# Reshaping a minibinder against a CHC2-type zinc finger protein

The binder covers a surface of helices, strands and loops on a zinc finger CHC2-type domain-containing protein from Pseudomonadota. Nonpolar side chains lie there alongside charged groups and exposed backbone.

Target sequence: MRYVSSSSGVIKPVCAFRRDRLPLPTKYYQEQGLVLKGGGEWKSAVCPFHDDSTPSLRVKTETGAFRCMVCSAHGGDVLAFHMQRYNLPFVAAARALGAWGLPK

Starting binder, 91 residues: MDEEIKEKIEEFLKEKLSDSEYGYKALVITELILESSVYKKLSKKQRKEIEKQTEFYRKNIGESEESIKAVRANRKETEKLFEEIIKVINQ

Co-folded model of the target and the binder:
């Protein structure tokens, strides 16, 4: 458990980013309403970041990395996707995904 | 508050971090600065740079090769800005 001193001198437990608690990418993207298509490392889906009727989004299911080949929205994991889709700061997105809490 | 942010920056600058860990921690620090009284002390140029760094890390956290490479290439700019911010806090 990680602690920091406050200005009053009281030691408090410190929440931190828990990368190990991020949802599995395939499950996360399906819950976001994406239909993942194709074989291989990069799947295709209709992009939620622009008005898209064809699968222009590419998602790497191993890492959650994504990139739209049309509007160039991109990120390195499901947290980056969540922040961008819902316009959230990092801590708010991490909390929403269950990845902000006390260390193991 | 200003001293707490200073401590976080100083710790970050001394740590030996993988590029992935660097990206996540840099993002947390930039967001803390944006929401703090420190932000109000920054010049217009520094405010633009902290906003640019925040947006950079929002797009480049994670474990993809592209994100890792981007973070690695950006470390010097981040550290330059953070050192400037420490000087602002010390004024």
């Amino acid at each position: 458990m990680r602690y920091v001193s406050s200005s009053s001198g009281v030691i408090k437990p410190v929440c931190a980013f828990r990368r190990d608690r991020l949802p599995l990418p395939t499950k996360y993207y399906q819950e976001q309403g994406l239909v993942l298509k194709g074989g291989g490392e990069w799947k295709s889906a209709v992009c939620p970041f622009h008005d898209d009727s064809t699968p222009s989004l590419r998602v790497k299911t191993e890492t959650g990395a994504f990139r739209c080949m049309v509007c160039s929205a991109h990120g390195g994991d499901v947290l980056a996707f969540h922040m961008q889709r819902y316009n959230l700061p990092f801590v708010a997105a991490a909390r929403a995904l269950g990845a902000w809490g006390l260390p193991k | 508050m200003d001293e707490e942010i200073k401590e976080k920056i100083e710790e970050f600058l001394k740590e030996k971090l993988s590029d992935s860990e660097y990206g996540y921690k840099a993002l947390v620090i930039t967001e803390l600065i944006l929401e703090s009284s420190v932000y109000k002390k920054l010049s217009k140029k520094q405010r633009k740079e902290i906003e640019k760094q925040t947006e950079f890390y929002r797009k480049n956290i994670g474990e993809s090769e592209e994100s890792i490479k981007a973070v690695r290439a950006n470390r010097k700019e981040t550290e330059k800005l953070f050192e400037e911010i420490i000087k602002v806090i010390n004024q």

Every structure and binding outcome here is a computed prediction, not an experimental measurement. Each variant is made from the best design so far, called the baseline, and compared with it. Substituted positions always belong to the binder.

1. E to I at position 31 ranks worse than the starting design, which remains the baseline. In helix 2, the glutamate lies against target P89 and F90 and hydrogen-bonds to the F90 backbone. Isoleucine cannot make that side-chain bond, which may explain why the binder's placement becomes uncertain.

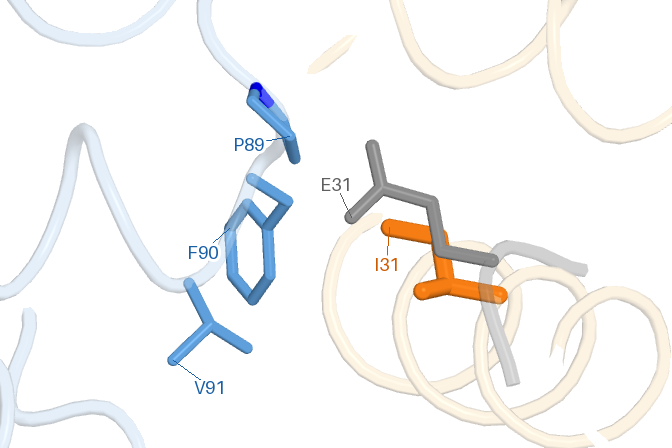
E to I at position 31, with the old side chain gray, the new one orange and target P89, F90 and V91 blue. In every panel, a dashed line is a polar contact in that particular model; the description keeps to bonds found in a majority of the models.

2. K to A at position 8 and E to D at position 63 together rank better and become the baseline. Position 8 has no lasting target contact either way. The shorter acid at loop position 63 keeps the salt bridge to target R19 but no longer packs against it, while binder Y24 gains contact with target L79. Neither substitution can be credited alone.

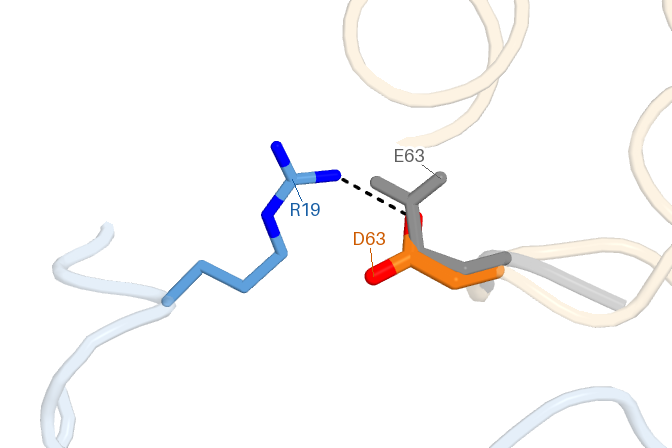
E to D at position 63, with target R19.

3. L to E at position 27, I to V at position 29, E to W at position 31 and D to W at position 63 score far below the baseline and are dropped. No reliable binding arrangement emerges. Plausible costs include placing a charge against nonpolar target M83 and F90, and losing the polar bonds from positions 31 and 63.

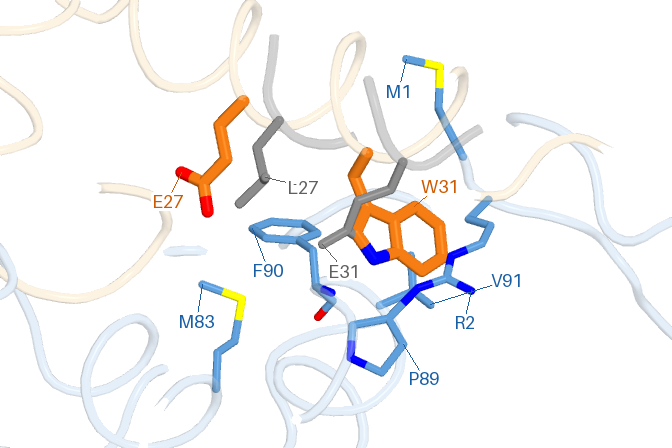
E to W at position 31 and L to E at position 27, overlaid on the earlier pose near target M83, P89 and F90.

4. K to R at position 25 leaves predicted affinity about the same, so lysine stays. Lysine has no steady partner, whereas arginine meets target M1 as the binder shifts. It also approaches target R2, where repulsion between positive charges may offset the added contact.

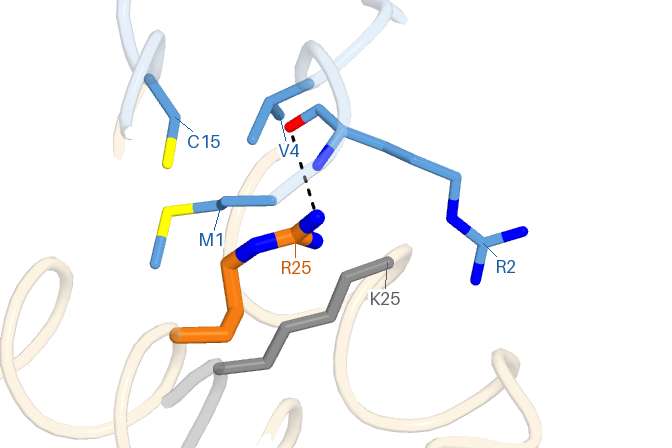
K to R at position 25, with target M1 and R2.

5. Y to L at position 24, L to K at position 32, R to L at position 58 and K to H at position 59 rank far worse and are discarded. In the baseline, binder Y24 hydrogen-bonds to target D77, and binder R58 to the backbone of target M83 and L88. Leucine side chains can do neither. Positions 32 and 59 also touch target R2 and H74, respectively, so the now uncertain docking has several possible causes.

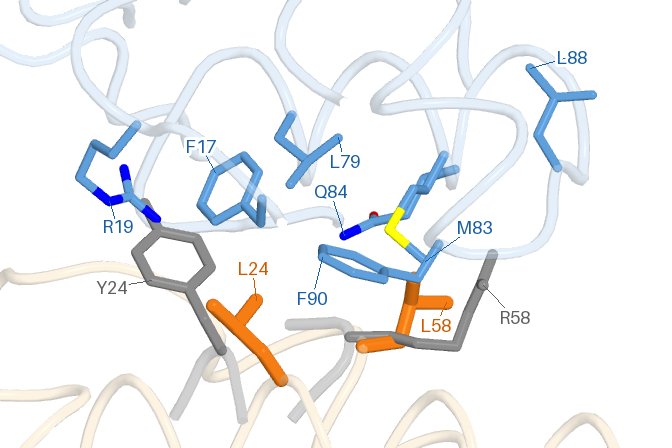
R to L at position 58 and Y to L at position 24, with target F17, R19, M83 and L88.

6. With L to Y at position 27 and S to Y at position 64, predicted affinity decreases sharply, and the baseline stands. Binder L27 rests on target M83 and F90, while binder S64 only grazes target T63, A65 and G76. Either ring might crowd its site, but the modelled complex is too uncertain to tell.

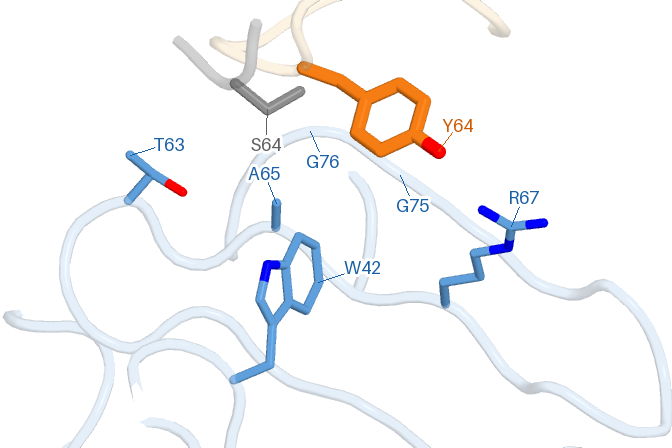
S to Y at position 64, with target T63, A65 and G76.

7. M to A at position 1 with K to D at position 59 is predicted to bind far more weakly and is not kept. The binder's first residue has no steady contact, but its K59 lies against target H74. A short acid may be unable to replace that packing, although the variant has no dependable placement to confirm this.

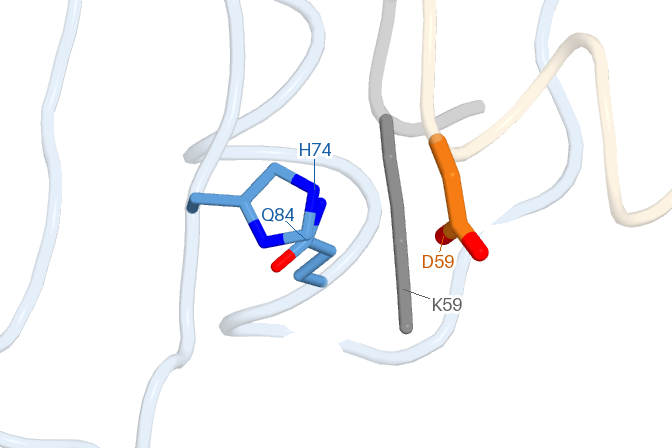
K to D at position 59, with target H74 and Q84.

8. L to Y at position 27, E to D at position 35, R to L at position 58 and G to A at position 62 score far below the baseline, which holds. The binding geometry is unresolved. Besides removing arginine's hydrogen bonds and enlarging position 27, these substitutions shorten the acid paired with target R2 and add bulk beside target G76 and D77. Any of these could contribute.

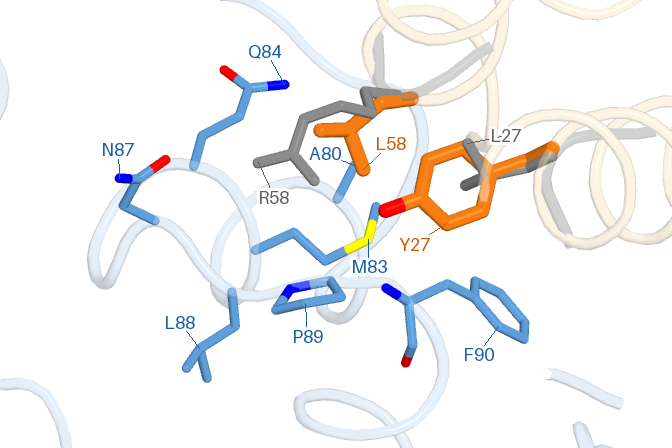
R to L at position 58 and L to Y at position 27, overlaid on the earlier pose near target M83, L88 and F90.

9. I to M at position 61 ranks worse and is set aside. This loop isoleucine nestles against target L79, A80, M83 and F90, and its backbone bonds to that of target G76. Methionine is also nonpolar, yet leaves the docking in doubt, suggesting that shape matters here beyond hydrophobicity.

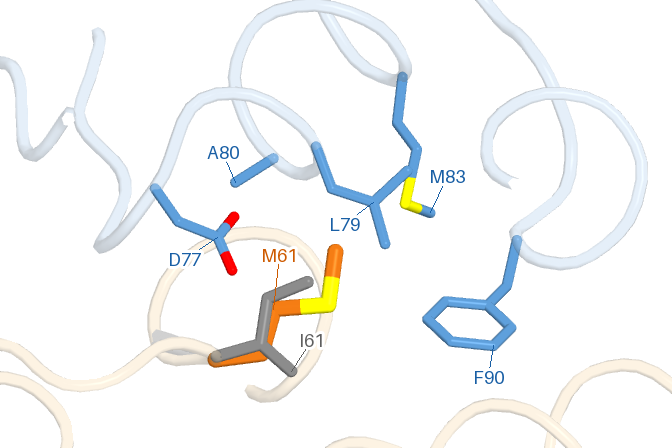
I to M at position 61, with target L79, A80, M83 and F90.

10. Y to I at position 24 and G to N at position 62 greatly decrease predicted affinity, so neither is retained. Isoleucine lacks the ring that spans target F17, R19, L79 and F90, and the hydroxyl that bonds to target D77. Asparagine may also strain a loop suited to glycine. The binder cannot be placed with confidence.

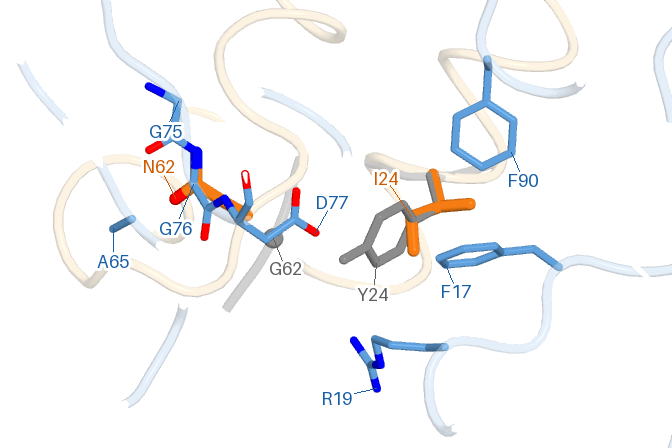
Y to I at position 24 and G to N at position 62, overlaid on the earlier pose near target F17, R19, G76 and D77.

11. R to S at position 58 with S to H at position 64 ranks far worse, leaving the baseline unchanged. Serine is probably too short to reach the backbone of target M83 and L88 from helix 4, and histidine may crowd target G76. No trustworthy complex is available to separate these effects.

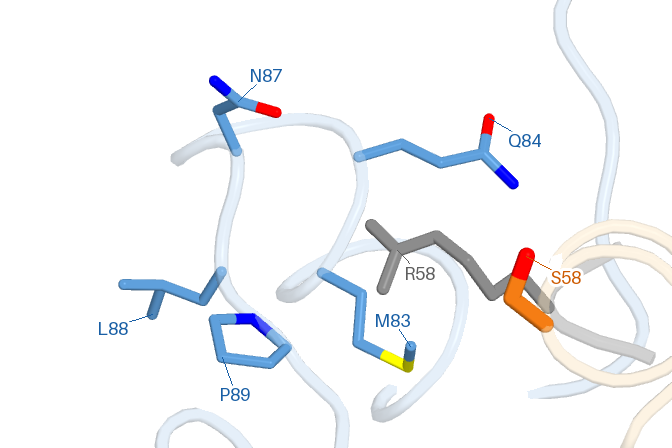
R to S at position 58, with target M83, Q84 and L88.

12. V to Y at position 28 is predicted to bind far more tightly and becomes the baseline. Valine reaches only target F90, whereas tyrosine extends from helix 2 to target M1, F90, V91 and W100. Binder I61 loses its contact with target F90, but the ring's broader nonpolar packing appears to outweigh that loss. Here the gain belongs to a single substitution.

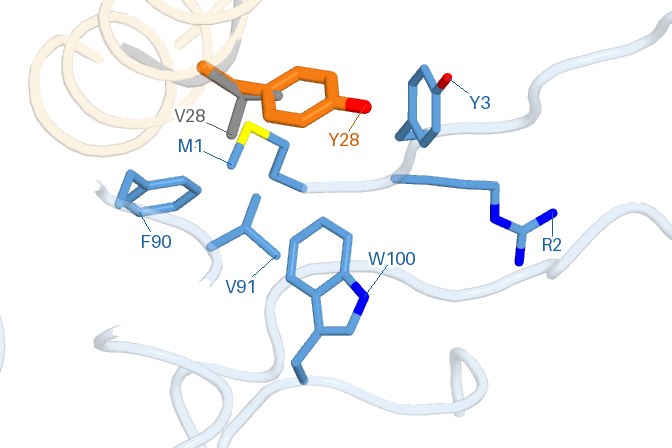
V to Y at position 28, with target M1, F90, V91 and W100.

13. Y to L at position 24, E to L at position 31, R to K at position 58 and N to L at position 60 score far below the baseline and are dropped. Position 60 has no steady partner, but the other original side chains all hydrogen-bond to the target. Lysine keeps arginine's charge without its forked bonding group. Disturbing these bonds together probably explains the poorly defined complex.

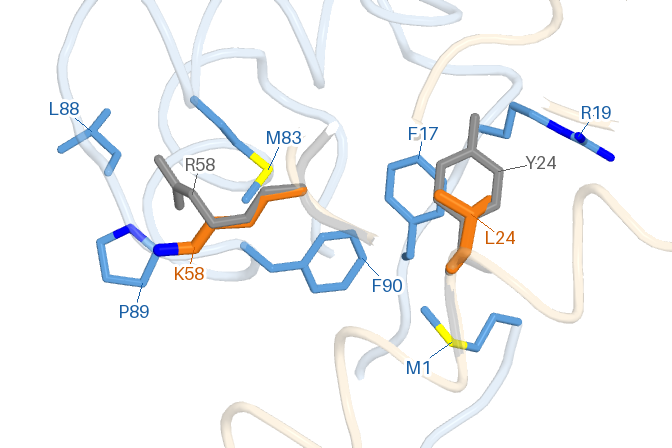
Y to L at position 24 and R to K at position 58, overlaid on the earlier pose near target F17, R19, M83 and L88.

14. E to L at position 11, K to R at position 25, I to H at position 61 and S to G at position 64 score above the baseline, and all carry forward. Binder H61 still packs against target L79 and A80, trading the backbone bond with target G76 for hydrogen bonds to target D77 and the A80 backbone. The backbone of target G76 now bonds to binder K59, G64 and S67, and no longer to binder D63. Binder Y24 exchanges packing against target F90 for D77. Binder R25 rests on target M1, while position 11 stays out of contact. The reorganized loop bonds are a plausible source of the gain, though no variant isolates them.

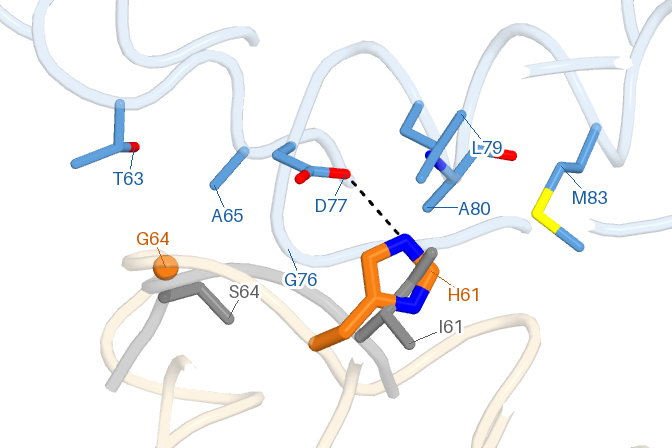
I to H at position 61 and S to G at position 64, with target G76, D77, L79 and A80.

15. K to F at position 59 ranks about level with the baseline and is not adopted. The ring keeps contact with target H74 and adds Q84, but the backbone bond to target G76 disappears. These effects may cancel, and positive charge seems dispensable here.

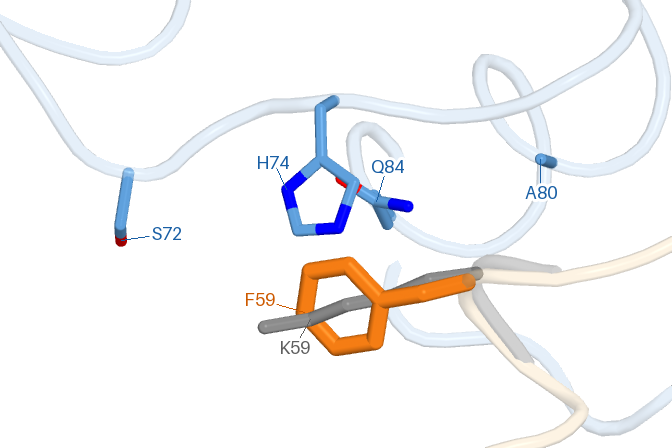
K to F at position 59, with target H74 and Q84.

16. With Y to G at position 28, E to Q at position 31, K to R at position 59 and S to Q at position 67, predicted affinity decreases, and the baseline is kept. Glycine only brushes target F90, giving up tyrosine's packing against target Y3, F90, V91 and W100, a likely cost. Binder Q31 preserves the bond to the target F90 backbone. Binder R59 bonds to target Q84 instead of engaging H74 and G76, and binder Q67 touches target G75 and G76 without serine's hydrogen bond.

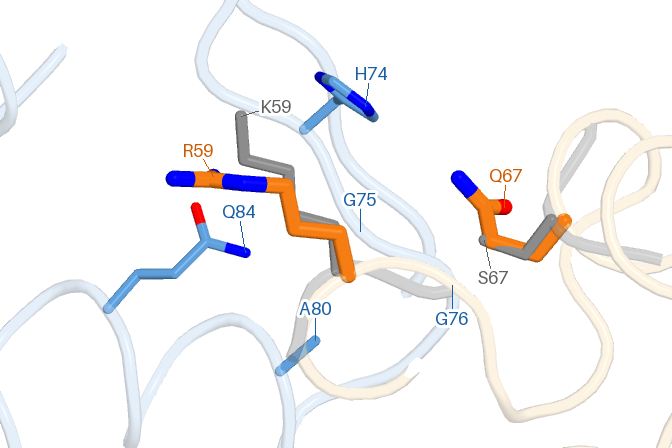
K to R at position 59 and S to Q at position 67, with target H74, G75, G76 and Q84.

The best design is variant 14, which ranks far better than the start and has a confidently predicted interface. Its new residues are A8, L11, R25, Y28, H61, D63 and G64.

Final binder: MDEEIKEAIELFLKEKLSDSEYGYRALYITELILESSVYKKLSKKQRKEIEKQTEFYRKNHGDGEESIKAVRANRKETEKLFEEIIKVINQ

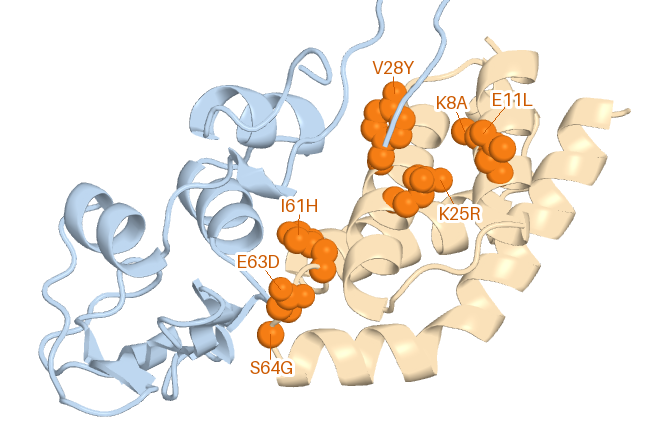
The whole final complex, with the target pale blue, the binder pale orange and side chains that differ from the start as orange spheres.

Against this target, the predictions favor nonpolar packing around target F90, supported by well-placed hydrogen bonds. The clearest preference is for tyrosine at binder position 28, large enough to reach target V91 and W100. They also favor a hydrogen-bonding side chain at position 31, where glutamate and glutamine both reach the target backbone.

Evidence from combined substitutions is less direct. It supports tyrosine at position 24, leucine at 27, arginine at 58 and an acid at 63 facing target R19. In the binder loop beside target G76 and D77, the favored combination is histidine at 61 with glycines at 62 and 64. Position 59 accepts lysine or phenylalanine.

The predictions disfavor isoleucine at position 31 and methionine at 61. More tentatively, they argue against aliphatic replacements at 24, glutamate or tyrosine at 27, loss of arginine at 58, aspartate at 59 and added bulk at 62 or 64.